# Fitting a nanobody to a GNAT family acyltransferase

The binder covers a helix face and the neighbouring N-terminal strand of a putative GNAT family N-acyltransferase from Burkholderiaceae. All structures here are predicted, and every verdict on binding is computed from them rather than measured.

Target: MEWHCCEFEHLSSVDLYAILRARNAVLVVEDAHTHLDIDGKDADALHIFARVRDGNTVEIAAYARLLPGDDIDPEVVIDKVLTSEACRDDDTLERLIERALTAAHAAWPDVAVRTHVPAPRHAFYKRFGFRKAYGPYLEQGTPFIGLIRPVDRSAGALRNLLSRVASAPHASDTDTRTDSRVHNRLPTDTGVNR

Starting nanobody: EVQLVESGGGLVQAGGSLRLSCAASGFTPGILETDWYRQAPGKQRVVVASITSGGSTNYSNSVKGRFTISRDNAKNTVYLQMNSLKPEDTAVYYCAAWVRLGRFLMTDYWGQGTQVTVSS

This is the structural model for those sequences.
């Protein structure tokens, strides 16, 4: 398993195809959630992914997209969060979010991070310092919430975030319908199987 | 580029201790995080401990309280102190680093692994 973060123009056609295949399989088909997943935003995003090479075949074990902020919504957005079925009984999702936050802070220092998740995901994201900012709202019958992780420039804050992943209890998530759906998939399947 | 070399693996009796070392060379200022993974026979490779460039640490539940990750910046070396070893800790242990190569470009680098065998 190899972890990468790069801009759209630095994705090989093989990696791009594997990413879009994984997003379609998990976020549209498995989640049974009809939406326009390829939404025109990928060209301006950072792509964080873990890939598994099997000969000439590339498969995606984990993926997240980082969107830069704009004049209206200044936060970096984490969306399109997924893990493969094989990586839901381990720490892969926690590592994906940790690496996404590290990449966001490295690329856009002093910028807060925003995400929009199904409400049951709140407790997981709270462990990473996300706070509920708005919602809930329904998206195809599923309640979503908006979460914001405030700017924190101290090394102690990151240390506290990592410590809370080990101990934080479950909580809820929300979002509004402001842009196309921000979709996150927690590996709740991994938690259930333990 | 970054190169990682693990050392300190071997055979130890249950209840014993080992210290693994991960020596980094090359573009070490770009290292954002160093991790220890293990892969038991027939199982997936899993993270057991991590340390960020800022010094934050994390541990899997299976090793918490027994393993300690630490860093010596002068030697560009990350350590895994493994105490109270159990037969289920038997695995190949890998060091990995999450490295920033540019503002928008990051990748990981892996060592070749070191075998740890815990006998009963």
């Amino acid at each position: 398993m190899e972890w990468h973060c790069c801009e759209f123009e630095h994705l090989s056609s093989v990696d791009l195809y594997a990413i879009l295949r994984a997003r379609n399989a998990v976020l549209v088909v498995e989640d049974a959630h009809t939406h326009l997943d390829i939404d025109g935003k990928d060209a301006d995003a950072l792509h964080i992914f873990a890939r598994v090479r099997d000969g000439n075949t590339v498969e995606i074990a984990a993926y997240a997209r980082l969107l830069p902020g704009d004049d209206i919504d200044p936060e970096v957005v984490i969306d399109k969060v997924l893990t493969s079925e094989a990586c839901r009984d381990d720490d892969t999702l926690e590592r994906l979010i940790e690496r996404a936050l590290t990449a966001a802070h490295a690329a856009w220092p002093d910028v807060a991070v925003r995400t929009h998740v199904p409400a049951p995901r709140h407790a997981f994201y709270k462990r990473f310092g996300f706070r509920k900012a708005y919602g809930p709202y329904l998206e195809q019958g599923t309640p979503f919430i908006g979460l914001i992780r405030p700017v924190d420039r101290s090394a102690g804050a990151l240390r506290n975030l990592l410590s809370r992943v080990a101990s934080a209890p479950h909580a809820s998530d929300t979002d509004t319908r402001t842009d196309s759906r921000v979709h996150n998939r927690l590996p709740t399947d991994t938690g259930v199987n333990r | 580029e970054v190169q990682l070399v693990e050392s300190g693996g071997g055979l130890v009796q249950a209840g014993g201790s080992l210290r693994l070392s991960c020596a980094a060379s090359g573009f070490t200022p770009g290292i954002l995080e160093t991790d220890w993974y293990r892969q038991a026979p027939g199982k997936q490779r899993v993270v057991v401990a991590s340390i960020t460039s800022g010094g934050s640490t994390n541990y899997s539940n299976s090793v918490k309280g027994r393993f300690t990750i630490s860093r010596d910046n002068a030697k560009n070396t990350v350590y895994l102190q493994m105490n109270s070893l159990k037969p289920e800790d038997t695995a190949v242990y890998y060091c990995a680093a999450w490295v920033r190569l540019g503002r928008f470009l990051m990748t990981d680098y892996w060592g070749q692994g070191t075998q740890v065998t815990v006998s009963s």

Numbering runs sequentially along each chain, not by an antibody scheme, and residues are the binder's unless marked as the target's. Each step mutates the incumbent, the best design so far.

## Step 1

Q: What do W98F and R100Q do in CDR3?

A: They are expected to help greatly, and both are kept. The smaller Phe98 holds on to target Trp3 and Arg99 but leaves target His4 and Cys5. Gln100, though uncharged, preserves arginine's hydrogen bond to the target's Ala106 backbone. These contacts do not explain the gain.

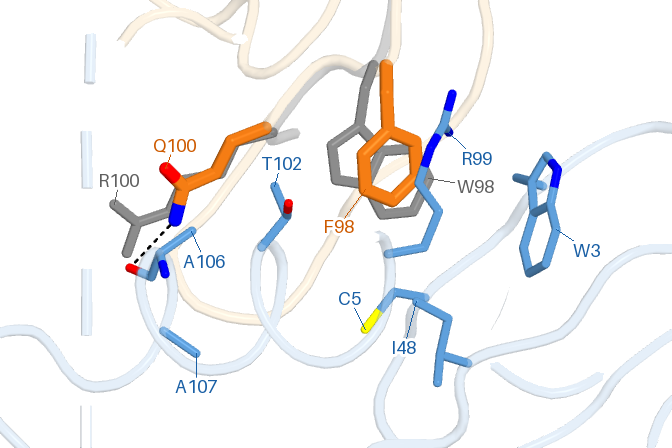
W98F and R100Q, with old side chains gray, new ones orange, and target residues including Trp3, Arg99 and Ala106 blue. The close-ups each come from a single predicted structure, whose polar contacts are dashed; the text counts only contacts that most of the models share.

## Step 2

Q: How does M106H fare in CDR3?

A: It is expected to hurt badly and is dropped. Met106 pairs its backbone with target Cys5 and nestles against target Ala103 and Ala106. Histidine yields no reliable pose, suggesting that a polar ring suits this nonpolar patch poorly.

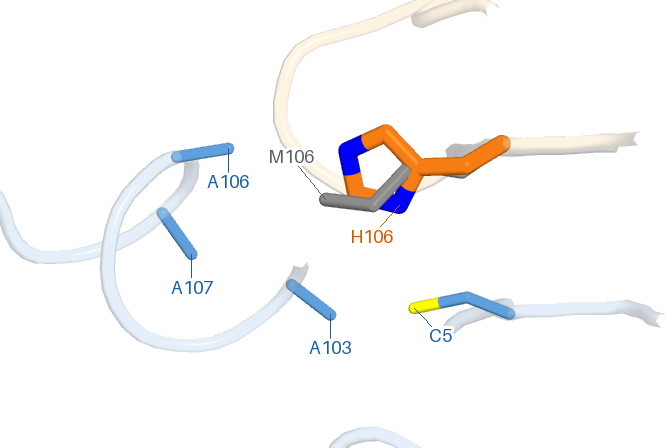
M106H beside target Cys5, Ala103 and Ala106.

## Step 3

Q: What about N58R in CDR2?

A: Little difference is expected, so the incumbent stays. A hydrogen bond to target Glu98 gives way to salt bridges with target Glu94 and Glu98. Repulsion from nearby target Arg127 may offset them.

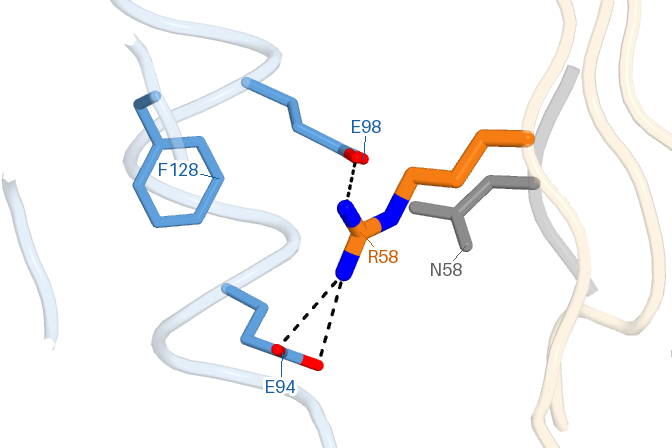
N58R beside target Glu94, Glu98 and Phe128.

## Step 4

Q: What follows from E33I in CDR1?

A: This mutation is expected to help and joins the incumbent. Glu33 forms a salt bridge with target Arg95 but sits near the like-charged target Glu98. Isoleucine instead rests against target Glu98, Arg99 and Thr102. Better packing and less repulsion probably outweigh losing that bridge and another between Asp108 and target Arg99.

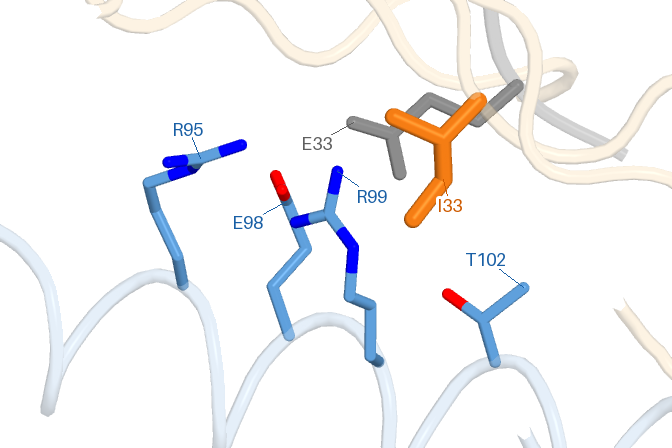
E33I among target Arg95, Glu98, Arg99 and Thr102.

## Step 5

Q: What if CDR3 takes R103S and M106D?

A: The pair is expected to hurt severely. Arg103 normally hydrogen-bonds to the target's Ala107 backbone, and Met106 covers target Cys5 and Ala103. The variant cannot be placed confidently, perhaps because burying aspartate is costly.

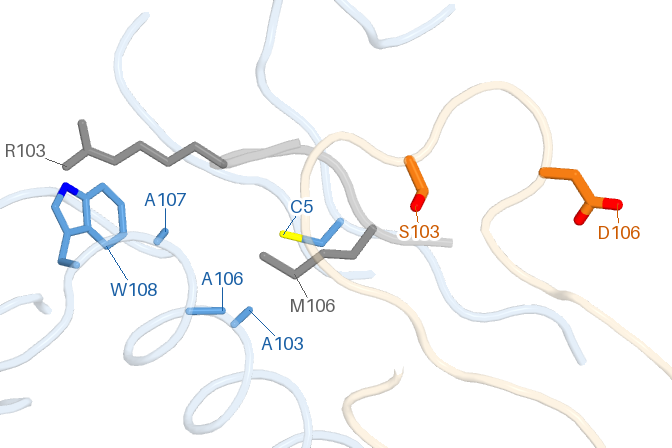
R103S and M106D overlaid on the incumbent's pose, near target Cys5 and Ala107.

## Step 6

Q: How do D35L in CDR1 and Y59N in CDR2 perform?

A: They are expected to hurt greatly, leaving the pose uncertain. Leucine cannot replace Asp35's salt bridges to target Arg95 and Arg99. That seems the likelier cause, since Tyr59 has no consistent target contact.

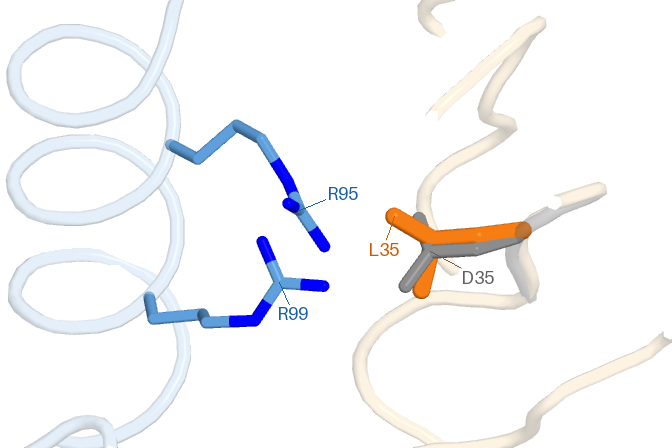
D35L overlaid on the incumbent's pose, facing target Arg95 and Arg99.

## Step 7

Q: What comes of F98W, Q100K, L105I and M106F?

A: This CDR3 set is expected to hurt. Trp98 gains a hydrogen bond to the target's Trp3 backbone, while Lys100 loses the one to target Ala106. Ile105, like leucine, only grazes the target, and Phe106 keeps the backbone pairing with target Cys5. No single cause stands out.

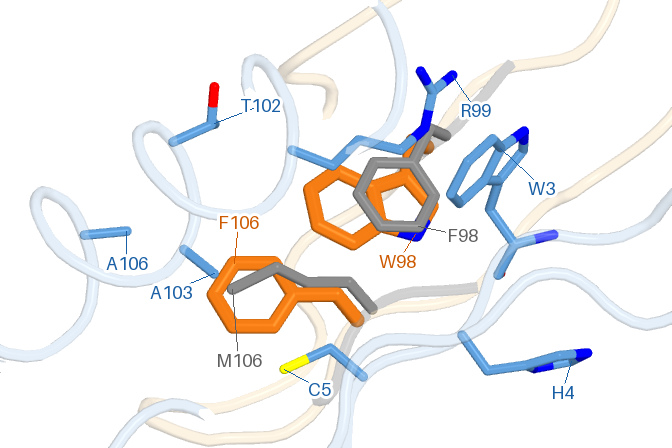
F98W and M106F near target Trp3, Cys5 and Ala103.

## Step 8

Q: And Q100M with M106D?

A: These are expected to hurt badly, and no dependable pose emerges. Methionine cannot make Gln100's hydrogen bond to target Ala106, and aspartate would bring charge to the nonpolar patch around target Ala103.

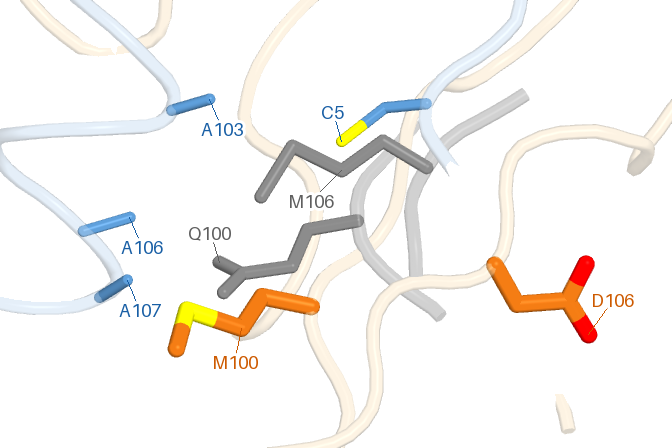
Q100M and M106D near target Cys5, Ala103 and Ala106.

## Step 9

Q: What do P29S, L32K, N58R and G102S do together?

A: They are expected to help, and all are carried forward. Where Asn58 only brushes target Glu98, Arg58 forms a salt bridge with it and lies against target Asp91 and Glu94. Lys32 retains leucine's contact with target Thr102, while positions 29 and 102 still make no lasting contact. Arginine suits this acidic patch, but alone it was neutral in step 3, so credit stays with the set.

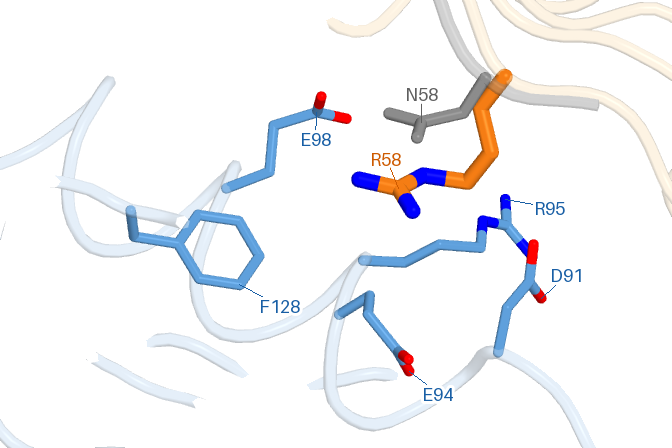
N58R beside target Asp91, Glu94 and Glu98.

## Step 10

Q: What is the effect of I33D and F104L?

A: The combination is expected to hurt greatly. Asp33 trades packing against target Glu98 and Arg99 for a salt bridge to the latter and a hydrogen bond to target Thr102. In CDR3, Leu104 still meets target Glu7, Leu46 and Ala107 but loses target Trp108. The new polar bonds may not repay the lost nonpolar contact.

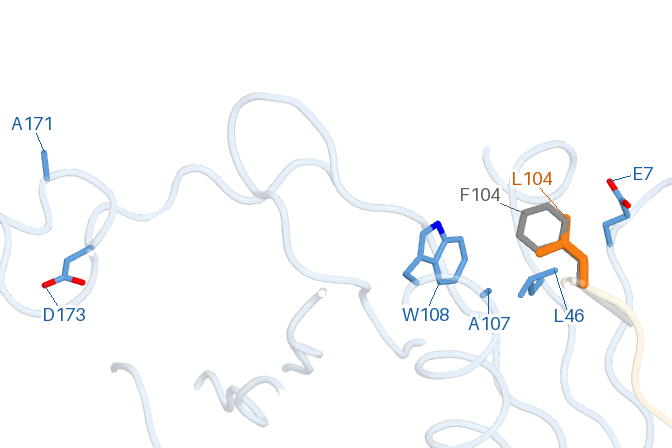
F104L among target Glu7, Leu46, Ala107 and Trp108.

## Step 11

Q: Where do F98Q and R103W lead?

A: They are expected to hurt severely, with no trustworthy pose. Glutamine removes the ring lying against target Trp3, His4 and Arg99, and bulky tryptophan replaces the arginine bonded to the target's Ala107 backbone. Either could be responsible.

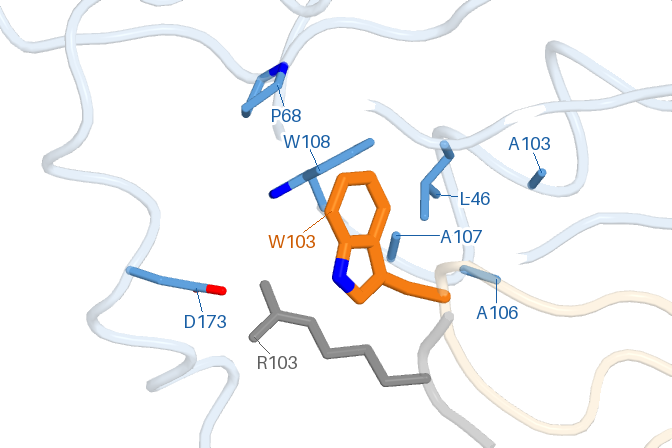
R103W overlaid on the incumbent's pose, near target Ala107 and Trp108.

## Step 12

Q: How about I33T, F98Y, F104G and T107S?

A: Together they are expected to hurt badly. The pose shifts, and Thr33 leaves target Glu98 and Arg99, while Tyr98 leaves target Trp3 and His4. Gly104 swaps the ring's packing for a backbone hydrogen bond with target Glu7, and Ser107 loses threonine's bond to target His4. The thinner interface probably explains the decline.

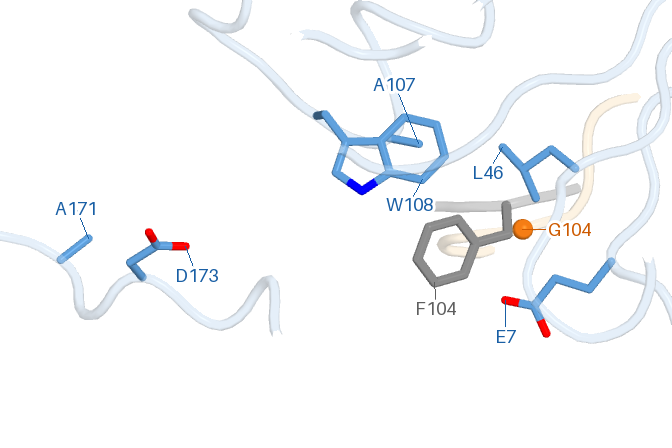
F104G beside target Glu7, Leu46 and Trp108.

## Step 13

Q: What happens with K32E, R58Y, F104D and T107E?

A: This set is expected to hurt greatly and gives no settled pose. Tyrosine cannot keep Arg58's salt bridge to target Glu98. Acids replace the side chains meeting target Thr102, Trp108 and His4, and Asp104 may also repel target Glu7.

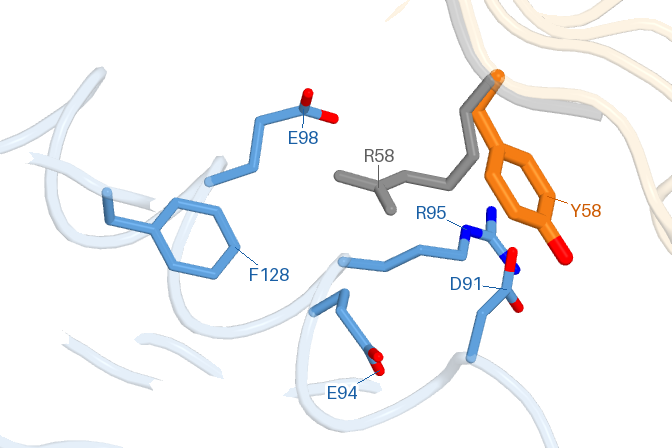
R58Y overlaid on the incumbent's pose, near target Asp91, Glu94 and Glu98.

## Step 14

Q: How do I33L and R58K compare with the incumbent?

A: Though conservative, they are expected to hurt badly. Leu33 keeps target Glu98 but loses target Arg99. Lys58 retains the salt bridge without reaching target Asp91 or Glu94, and Thr52 parts from target Glu98. Shape seems to matter alongside charge.

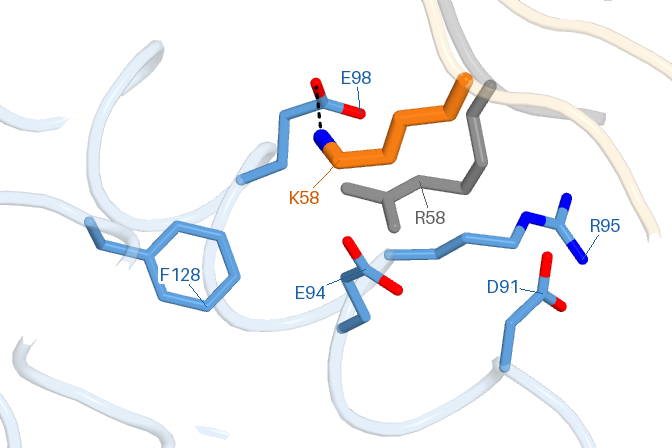
R58K beside target Asp91, Glu94 and Glu98.

## Step 15

Q: What results from I33D and M106V?

A: The pair is expected to hurt severely, and the pose is unresolved. Aspartate would return negative charge near target Glu98, while valine may be too short to span target Cys5, Thr102 and Ala103 as methionine does.

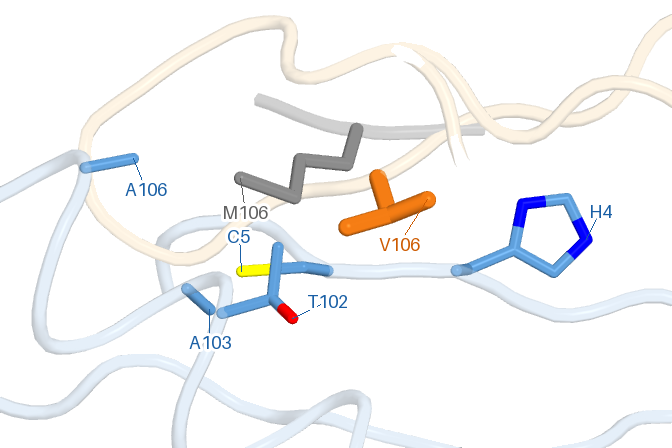
M106V overlaid on the incumbent's pose, near target Cys5, Thr102 and Ala103.

## Step 16

Q: What do D35R, T52D, R103Y and L105F bring?

A: They are expected to hurt greatly, with no convincing placement. Repulsion is plausible, as Arg35 would face target Arg95 and Arg99, and Asp52 target Glu98. The new rings may also disturb contacts with target Ala107 and Cys6.

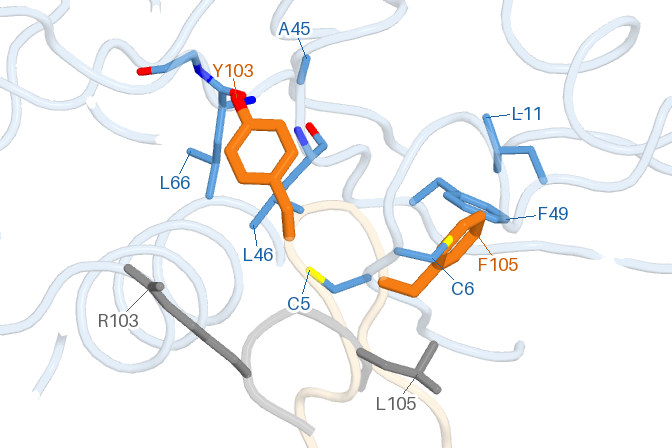
R103Y and L105F overlaid on the incumbent's pose, with target Cys5, Cys6 and Leu46.

## What this target wants

The best design comes from step 9. It carries P29S, L32K, E33I, N58R, W98F, R100Q and G102S, which together are expected to help greatly over the start, and its interface is confidently predicted.

Final sequence: EVQLVESGGGLVQAGGSLRLSCAASGFTSGIKITDWYRQAPGKQRVVVASITSGGSTRYSNSVKGRFTISRDNAKNTVYLQMNSLKPEDTAVYYCAAFVQLSRFLMTDYWGQGTQVTVSS

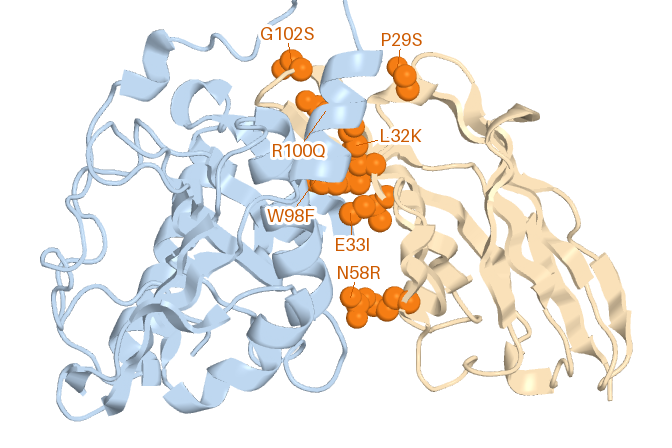
The final complex, with the target pale blue, the binder pale orange and mutated side chains as orange spheres.

Along the target's strand, the predictions favor a CDR3 whose backbone pairs with target Cys5 and Trp3 through Met106 and Asp108, with Thr107 hydrogen-bonded to target His4. Large nonpolar side chains span strand and helix: Phe98 by target Trp3, Phe104 by target Leu46 and Trp108, and Met106 over target Ala103.

Along the helix, they favor acidic Asp35 opposite target Arg95 and Arg99, nonpolar Ile33 beside target Glu98, long, basic Arg58 across the acidic patch, and Arg103 donating a hydrogen bond to the target's Ala107 backbone.

They disfavor polar residues at binder position 106, smaller ones at 104, acids at 33 and losing the acid at 35. Only M106H and E33I test these warnings singly; the rest are inferred from combined mutations.